# An antibody Fv against a CDGSH iron-sulfur domain protein

The binder covers two neighbouring surfaces of the CDGSH iron-sulfur domain-containing protein from Hymenobacter: a long stretch of loop, met mostly by VH, and a group of short strands with an adjoining turn, met mostly by VL.

Target sequence: MATKLTVLSNGSLRVEGDIEIVDAQGNTYGLGGRERVSICRCGLSSNKPFCDGSHKGHFEHDAVAFDLPAPKV

Starting Fv: VH: EVQLVQSGAEVKKPGESLKISCKASGYTFTNPWVGWVRQMPGKGLEWMGIIHLDRSETRYSPSFQGQVTISADKSISTAYLQWSSLKASDTAMYYCARLGFDDTGFEYWGQGTLVTVSS VL: DIQMTQSPSSLSASVGDRVTITCQASQDVQIFLNWYQQKPGKAPKLLIYDANGLQTGVPSRFSGSGSGTDFTLTISSLQPEDIATYYCQQDYSSSPDTFGQGTKVEIK

A model of the two together, with the target as the first chain:
Amino acid sequence: MATKLTVLSNGSLRVEGDIEIVDAQGNTYGLGGRERVSICRCGLSSNKPFCDGSHKGHFEHDAVAFDLPAPKV
Amino acid sequence: EVQLVQSGAEVKKPGESLKISCKASGYTFTNPWVGWVRQMPGKGLEWMGIIHLDRSETRYSPSFQGQVTISADKSISTAYLQWSSLKASDTAMYYCARLGFDDTGFEYWGQGTLVTVSS
Amino acid sequence: DIQMTQSPSSLSASVGDRVTITCQASQDVQIFLNWYQQKPGKAPKLLIYDANGLQTGVPSRFSGSGSGTDFTLTISSLQPEDIATYYCQQDYSSSPDTFGQGTKVEIK
């Protein structure tokens, strides 16, 4: 199953699907059986890397998808 | 298990002050936000406001801004809802609720505190 | 403020019926729409989060769909224990959040 990341306007990065989240030492964050999680983009969460709602009133981003430049050949 | 225990029912007269509480217990996870929701008799749910237990950052619904005070005591994991002068129209059930770990709505709810304000 | 309008205000259905409840937001809330169930005398219970996420412990007959401004809660086969009032709630914008006015579901 493909992993889907959705960049939400004024909000988190939502992650759905079969994914492993690890710290820099390779230890896995436990997801508690959840089918999706939300990753903080605002930097204000008290539960980093997960969103806790602190973005509300503090974070603005109009998330519109675009293409990266083509890789150098 | 996360548990929210609210203070007991109150019977008050107009003009009296009141402070009701919501104590969180059960574990020290992650989402510090506690909200207050009013339900007037026979009516729907109304979001009153929310507080971050650690930072004491509060946000109010415009309908409740200046009408109530939301506060917290981090040392005992307790949120409060307070009136300086009750009105008969404040008669309602008051729920506290806590966000799920990643802002997935109000996952945990207190049992409610019934406030009755009558002459 | 973002206003949430539920339809219908009440309904009666038979056990086993498919029930749908709609919720319309006055402006785009993306997927930030939750559904709650409240039985008489009880605190509300989260059913569906972020439009279509099923909360742990909620029966699979409950489902949510929609995005933007139009959302639907579906009970695929109504059971007697589903008698309750159902509320949608948006939590997209900075405060305040808002609830719909509720939909009362009864068995006929």

Every structure and outcome here is computed, by comparing predicted interfaces, and none is measured. Each mutant is judged against the parent, the best design so far. Binder residues carry a VH or VL label, and numbering runs sequentially along each chain, not by an antibody scheme.

## VL at the S9–N10 turn of the target

The mutation VL Y92T gives no real departure from the parent in predicted affinity. The CDR-L3 tyrosine hydrogen-bonds to target N10, while threonine makes no lasting contact, so that bond appears dispensable. The parent is kept.

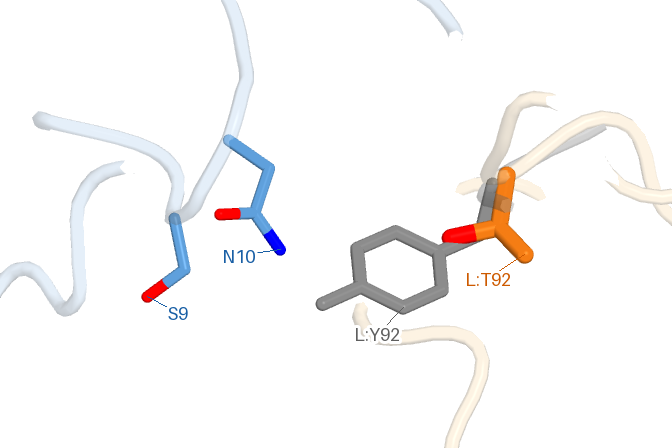
VL Y92T beside target S9 and N10, with the old side chain in gray, the new one in orange and target residues in blue. The close-ups each come from a single predicted structure, whose polar contacts are dashed; only those that persist from model to model count as bonds in the text.

Combining VL G53R with VL Y92K is predicted to harm binding. In the parent, the CDR-L2 glycine grazes target R36 and the tyrosine bonds to target N10. The mutant cannot be placed reliably, so its contacts are unknown. Added positive charge may suit this basic surface poorly, but neither mutation can be blamed alone, and both are dropped.

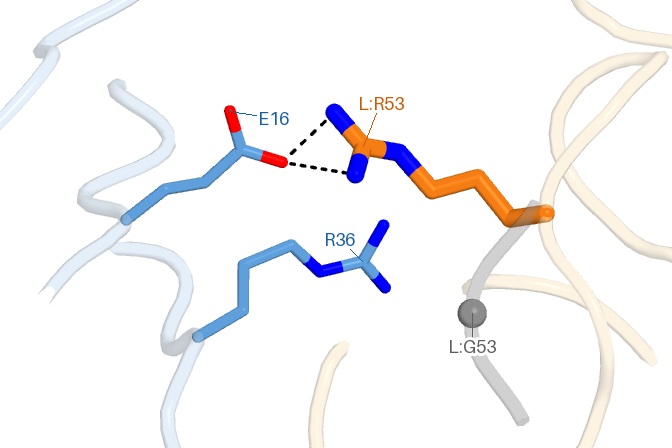
VL G53R with target E16 and R36.

The binder next receives VH R59P, VL Q30I and VL Y92Q, and the outcome is a large decline in modelled binding. The original side chains hydrogen-bond to the target at the K56 backbone, the S9 backbone and N10, respectively. Proline and isoleucine side chains cannot make such bonds, a plausible cost, although the mutant yields no trustworthy pose to check. The parent stays.

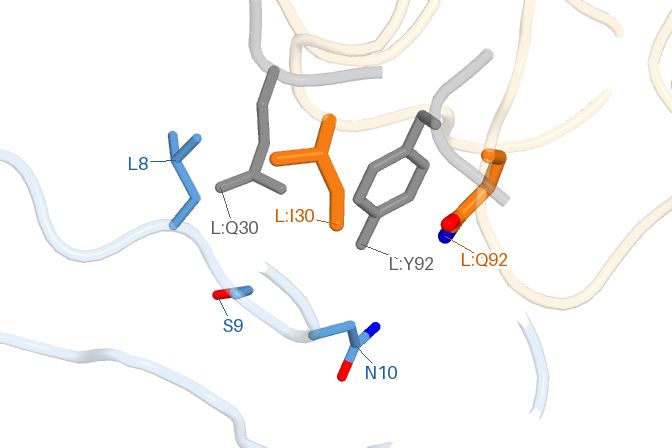
VL Q30I and VL Y92Q with target L8, S9 and N10.

## The CDR3 loops and the target's C51–K56 segment

With VH F29M, VH D102T and VH D103Y, the mutant outperforms the parent in predicted binding. In CDR-H3, VH D103 lies against target D52 and G53 and forms a salt bridge with target K56. Tyrosine gives up the bridge but covers target C51, D52, G53 and H55, and its backbone hydrogen-bonds to that of C51. At VH 102, an aspartate bonded to the backbone of target S38 becomes a threonine resting on target F50. VH 29 has no stable contact before or after.

Elsewhere, VL D97 takes over the salt bridge to target K56, and VL S93 meets target N10. VH F101 leaves target R34 and F50 and bonds through its backbone to target N47, while VH R55 loses its bond to target L44. The ring's broader fit on the loop is a likely contributor, though it is not tested alone. All three mutations enter the parent.

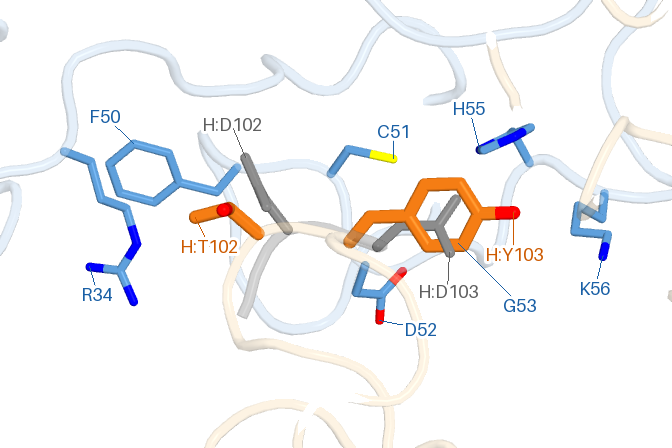
VH D103Y and VH D102T with target R34, F50, C51, D52, G53, H55 and K56.

The mutant carrying VL N52Q and VL D97Q is expected to bind worse. VL N52 hydrogen-bonds to target R36 and VL D97 pairs with target K56, whereas each glutamine only brushes its partner. VH Y103 and VL S94 pick up contacts with the lysine, apparently without making up for the losses. Neither mutation is kept.

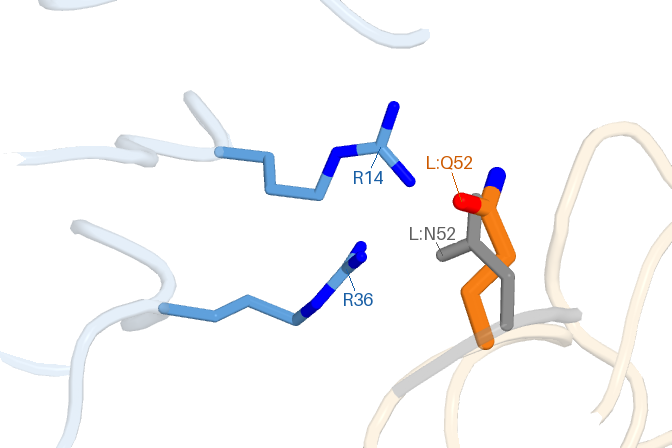
VL N52Q with target R14 and R36.

## CDR-L1 on the target's strands

Predicted affinity with VL I31K and VL Y92F declines from the parent. VL 31 shifts its packing from target L8 to R14, bringing two positive groups together, and phenylalanine lacks the hydroxyl for bonding to target N10. VL Q30 also lets go of target S9. Since VL Y92T sheds the N10 bond at no evident cost, the disturbance in CDR-L1 seems the likelier cause. The pair is set aside.

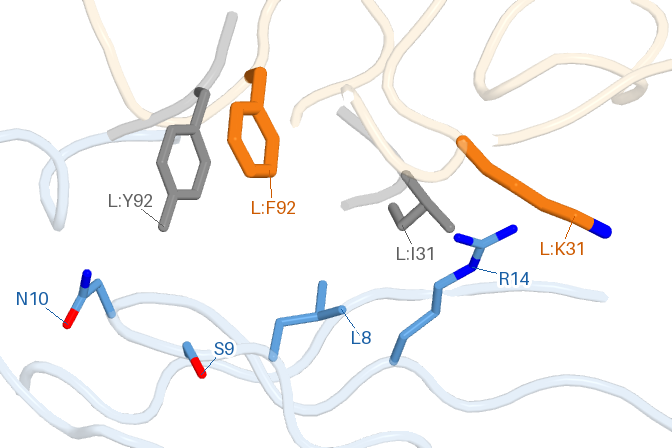
VL Y92F and VL I31K with target L8, S9, N10 and R14.

On its own, VL I31F is inconsequential for computed binding. Isoleucine lies against target L8, and the larger ring reaches both L8 and R14. There seems to be room for an aromatic here, but the extra contact brings no clear gain, and the parent is unchanged.

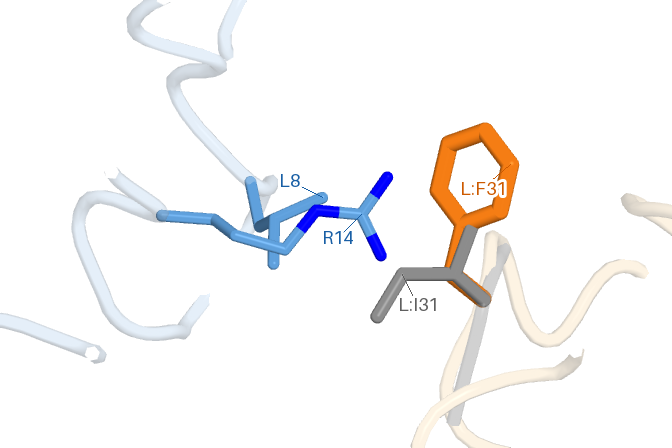
VL I31F with target L8 and R14.

VL I31F is then made together with VL F32R, and the predicted outcome is an improvement. VL F31 again spans target L8 and R14. VL 32 gives up its packing on target L8, and the arginine finds no steady partner, while VL D50 gains a salt bridge to target R36. Because VL I31F alone is neutral, the arginine makes the difference, at least beside VL F31. Its own contacts do not explain why, so the effect may be indirect. Both mutations are carried forward.

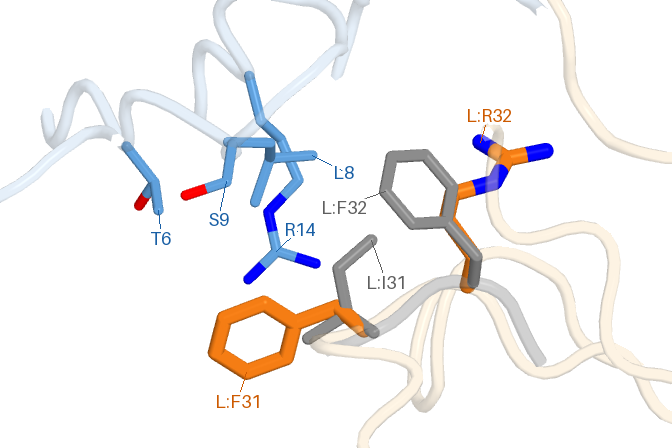
VL I31F and VL F32R with target T6, L8, S9 and R14.

In the model, VL F31E roughly matches this new parent. Glutamate trades the ring's packing on target L8 and R14 for a salt bridge with R14. An arginine offers both a flat face and a positive charge, and the two ways of engaging it appear about equivalent. The phenylalanine stays.

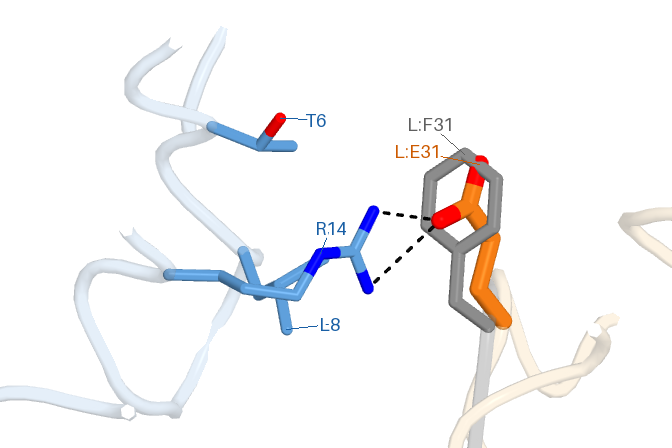
VL F31E with target T6, L8 and R14.

## CDR-H3 on the loop and CDR-L2 at the arginines

The mutant with VH N31P and VH Y103I is predicted to bind less well. VH N31 rests on target D52 and bonds to its backbone, and proline does neither. Isoleucine at VH 103 touches only target C51, without the backbone bond or the tyrosine's wider coverage. VH T102 gains a bond to target S38, but both mutations thin the contact around target D52, which probably explains the decline. Both are discarded.

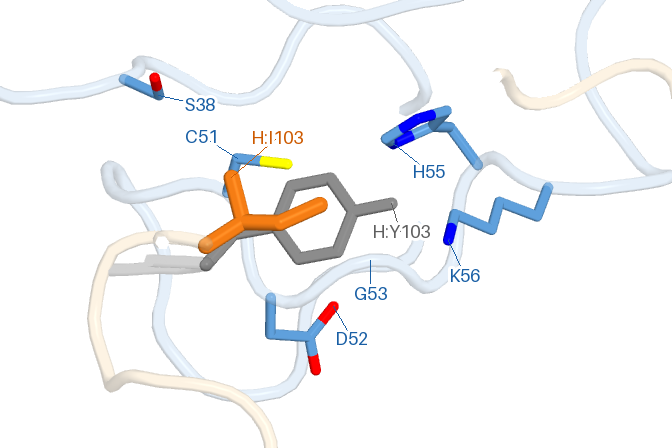
VH Y103I with target S38, C51, D52, G53, H55 and K56.

For VL D50E with VL S93Q, computed affinity falls far below the parent's. VL D50 forms salt bridges with target R14 and R36, bonds to both through its backbone and packs against R14. Glutamate retains only the bridges. Where VL S93 makes glancing contacts, glutamine lies on target N10 and bonds to the backbone of target S9, while VL Q30 loses its hold on target L8 and S9. The longer side chains may disrupt a close fit, though their shares cannot be separated. The parent stands.

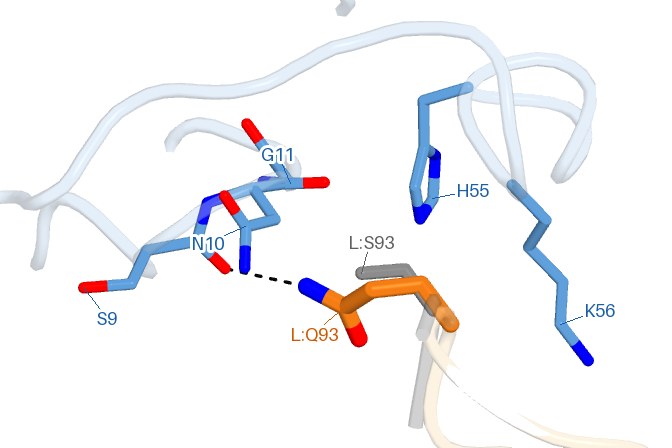
VL S93Q with target S9, N10, G11, H55 and K56.

Together, VH L99E, VH Y103D and VL R32H are very harmful to predicted binding. VH 99 goes from skimming target D52 to a salt bridge with target K56, but aspartate at VH 103 keeps only the packing on target C51. The histidine, replacing an arginine with no steady contact, scarcely reaches target L8, and VL D50 loses its packing and salt bridge with target R14. Lost aromatic coverage and extra acid near target D52 may both outweigh the new bridge. None of the three is retained.

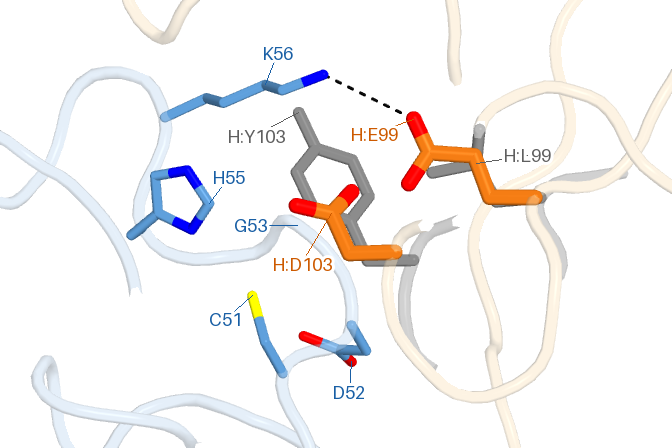
VH Y103D and VH L99E with target C51, D52, G53, H55 and K56.

Introducing VH F101M, VH Y103V and VL D50E results in weaker modelled binding. Methionine still lies against target N47, but the backbone bond there is gone. Valine covers target C51, D52 and G53, yet misses H55 and the C51 backbone bond. Glutamate again keeps both salt bridges without packing on target R14. Keeping the same partners seems insufficient when the finer fit is lost, and the parent is retained.

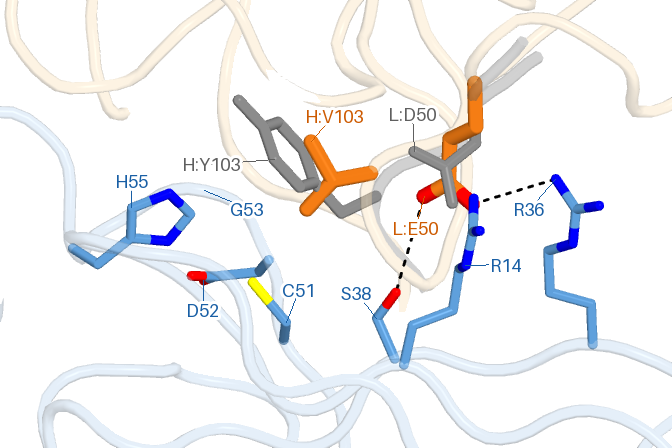
VH Y103V and VL D50E with target R14, R36, S38, C51, D52, G53 and H55.

## CDR-H1 and CDR-L3 around target S54 and K56

VH T30A plus VL D91R underperforms the parent by a wide margin in the prediction. VH T30 only grazes target N47, while the backbone of VL D91 bonds to target K56. The mutant has no dependable pose. Reversing a charge beside that lysine is the more obvious suspect, but this remains an inference. Both mutations are dropped.

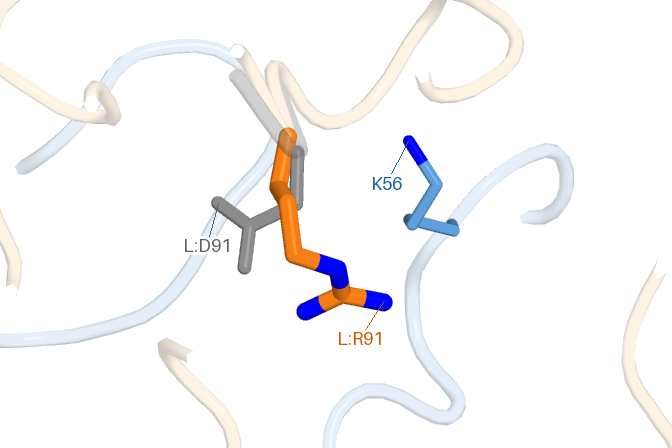
VL D91R with target K56.

The mutant combining VH W33R and VL G53L is expected to bind more weakly. Tryptophan lies across target D52 and S54 and hydrogen-bonds to S54, whereas arginine keeps only the S54 packing. Leucine makes fuller contact with target R36 than glycine does, but VL D50 stops packing on target R14. Losing the broad indole ring plausibly costs more than the leucine adds. The parent is unchanged.

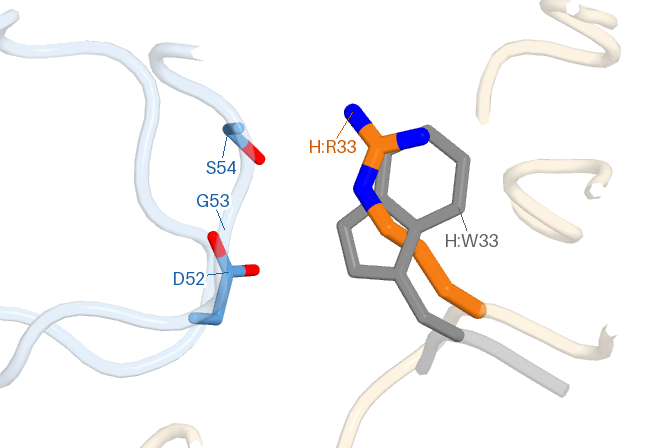
VH W33R with target D52, G53 and S54.

With VL Y92D, predicted affinity improves over the parent. The bond to target N10 disappears, and aspartate only just reaches target K56. Nearby, VL F31 gains packing on target T6 and VL R32 on target L8. VH R59 adds a bond to the backbone of target G53, and VL D50 loses its backbone bond to target R36. Threonine at VL 92 is neutral in an earlier parent, so removing the ring is probably not the whole reason. Negative charge near the lysine may help, even without a salt bridge. The mutation is kept.

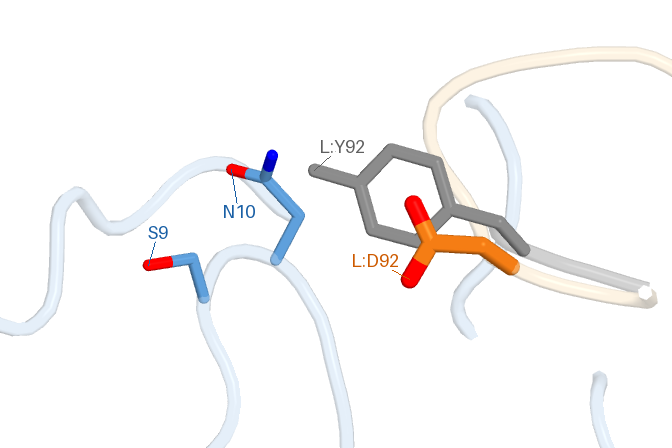
VL Y92D with target S9 and N10.

## The whole interface

The best design carries VH F29M, D102T and D103Y with VL I31F, F32R and Y92D. It is predicted to bind far better than the starting Fv, with moderate confidence in the modelled interface.

Final Fv: VH: EVQLVQSGAEVKKPGESLKISCKASGYTMTNPWVGWVRQMPGKGLEWMGIIHLDRSETRYSPSFQGQVTISADKSISTAYLQWSSLKASDTAMYYCARLGFTYTGFEYWGQGTLVTVSS VL: DIQMTQSPSSLSASVGDRVTITCQASQDVQFRLNWYQQKPGKAPKLLIYDANGLQTGVPSRFSGSGSGTDFTLTISSLQPEDIATYYCQQDDSSSPDTFGQGTKVEIK

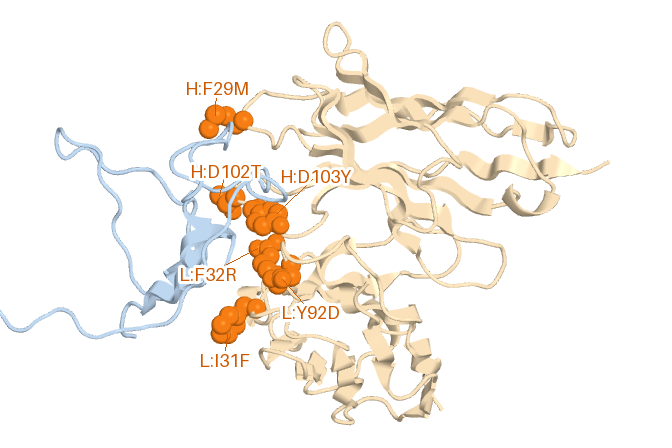
The final complex, with the target in pale blue, the binder in pale orange and side chains that differ from the start as orange spheres.

On the target's C51–K56 segment, the predictions favor broad aromatic side chains and hydrogen bonds to the backbone. VH Y103 and VH W33 supply the rings, and VH N31 and VH R59 add polar contacts, with VH F101 and VH T102 on neighbouring target N47 and F50. Every mutant that replaces VH Y103 or VH W33 fares worse, though always with other mutations present. Near target K56, the favored arrangement is an acidic CDR-L3, with aspartates at VL 91, 92 and 97.

On the strands, the predictions favor short acidic or polar side chains, VL D50 and VL N52, facing target R14 and R36, and a hydrogen-bonding VL Q30 at target S9. VL 31 tolerates a hydrophobic or an acidic residue, and arginine is preferred to phenylalanine at VL 32 when VL F31 is present.

Mostly on the evidence of combined mutations, the predictions argue against positive charge at VL 31, 53, 91 or 92, proline in place of side chains that bond to the target's backbone, and longer side chains at VL 50 and 52. They also give no support to adding a salt bridge at the expense of aromatic coverage of the loop.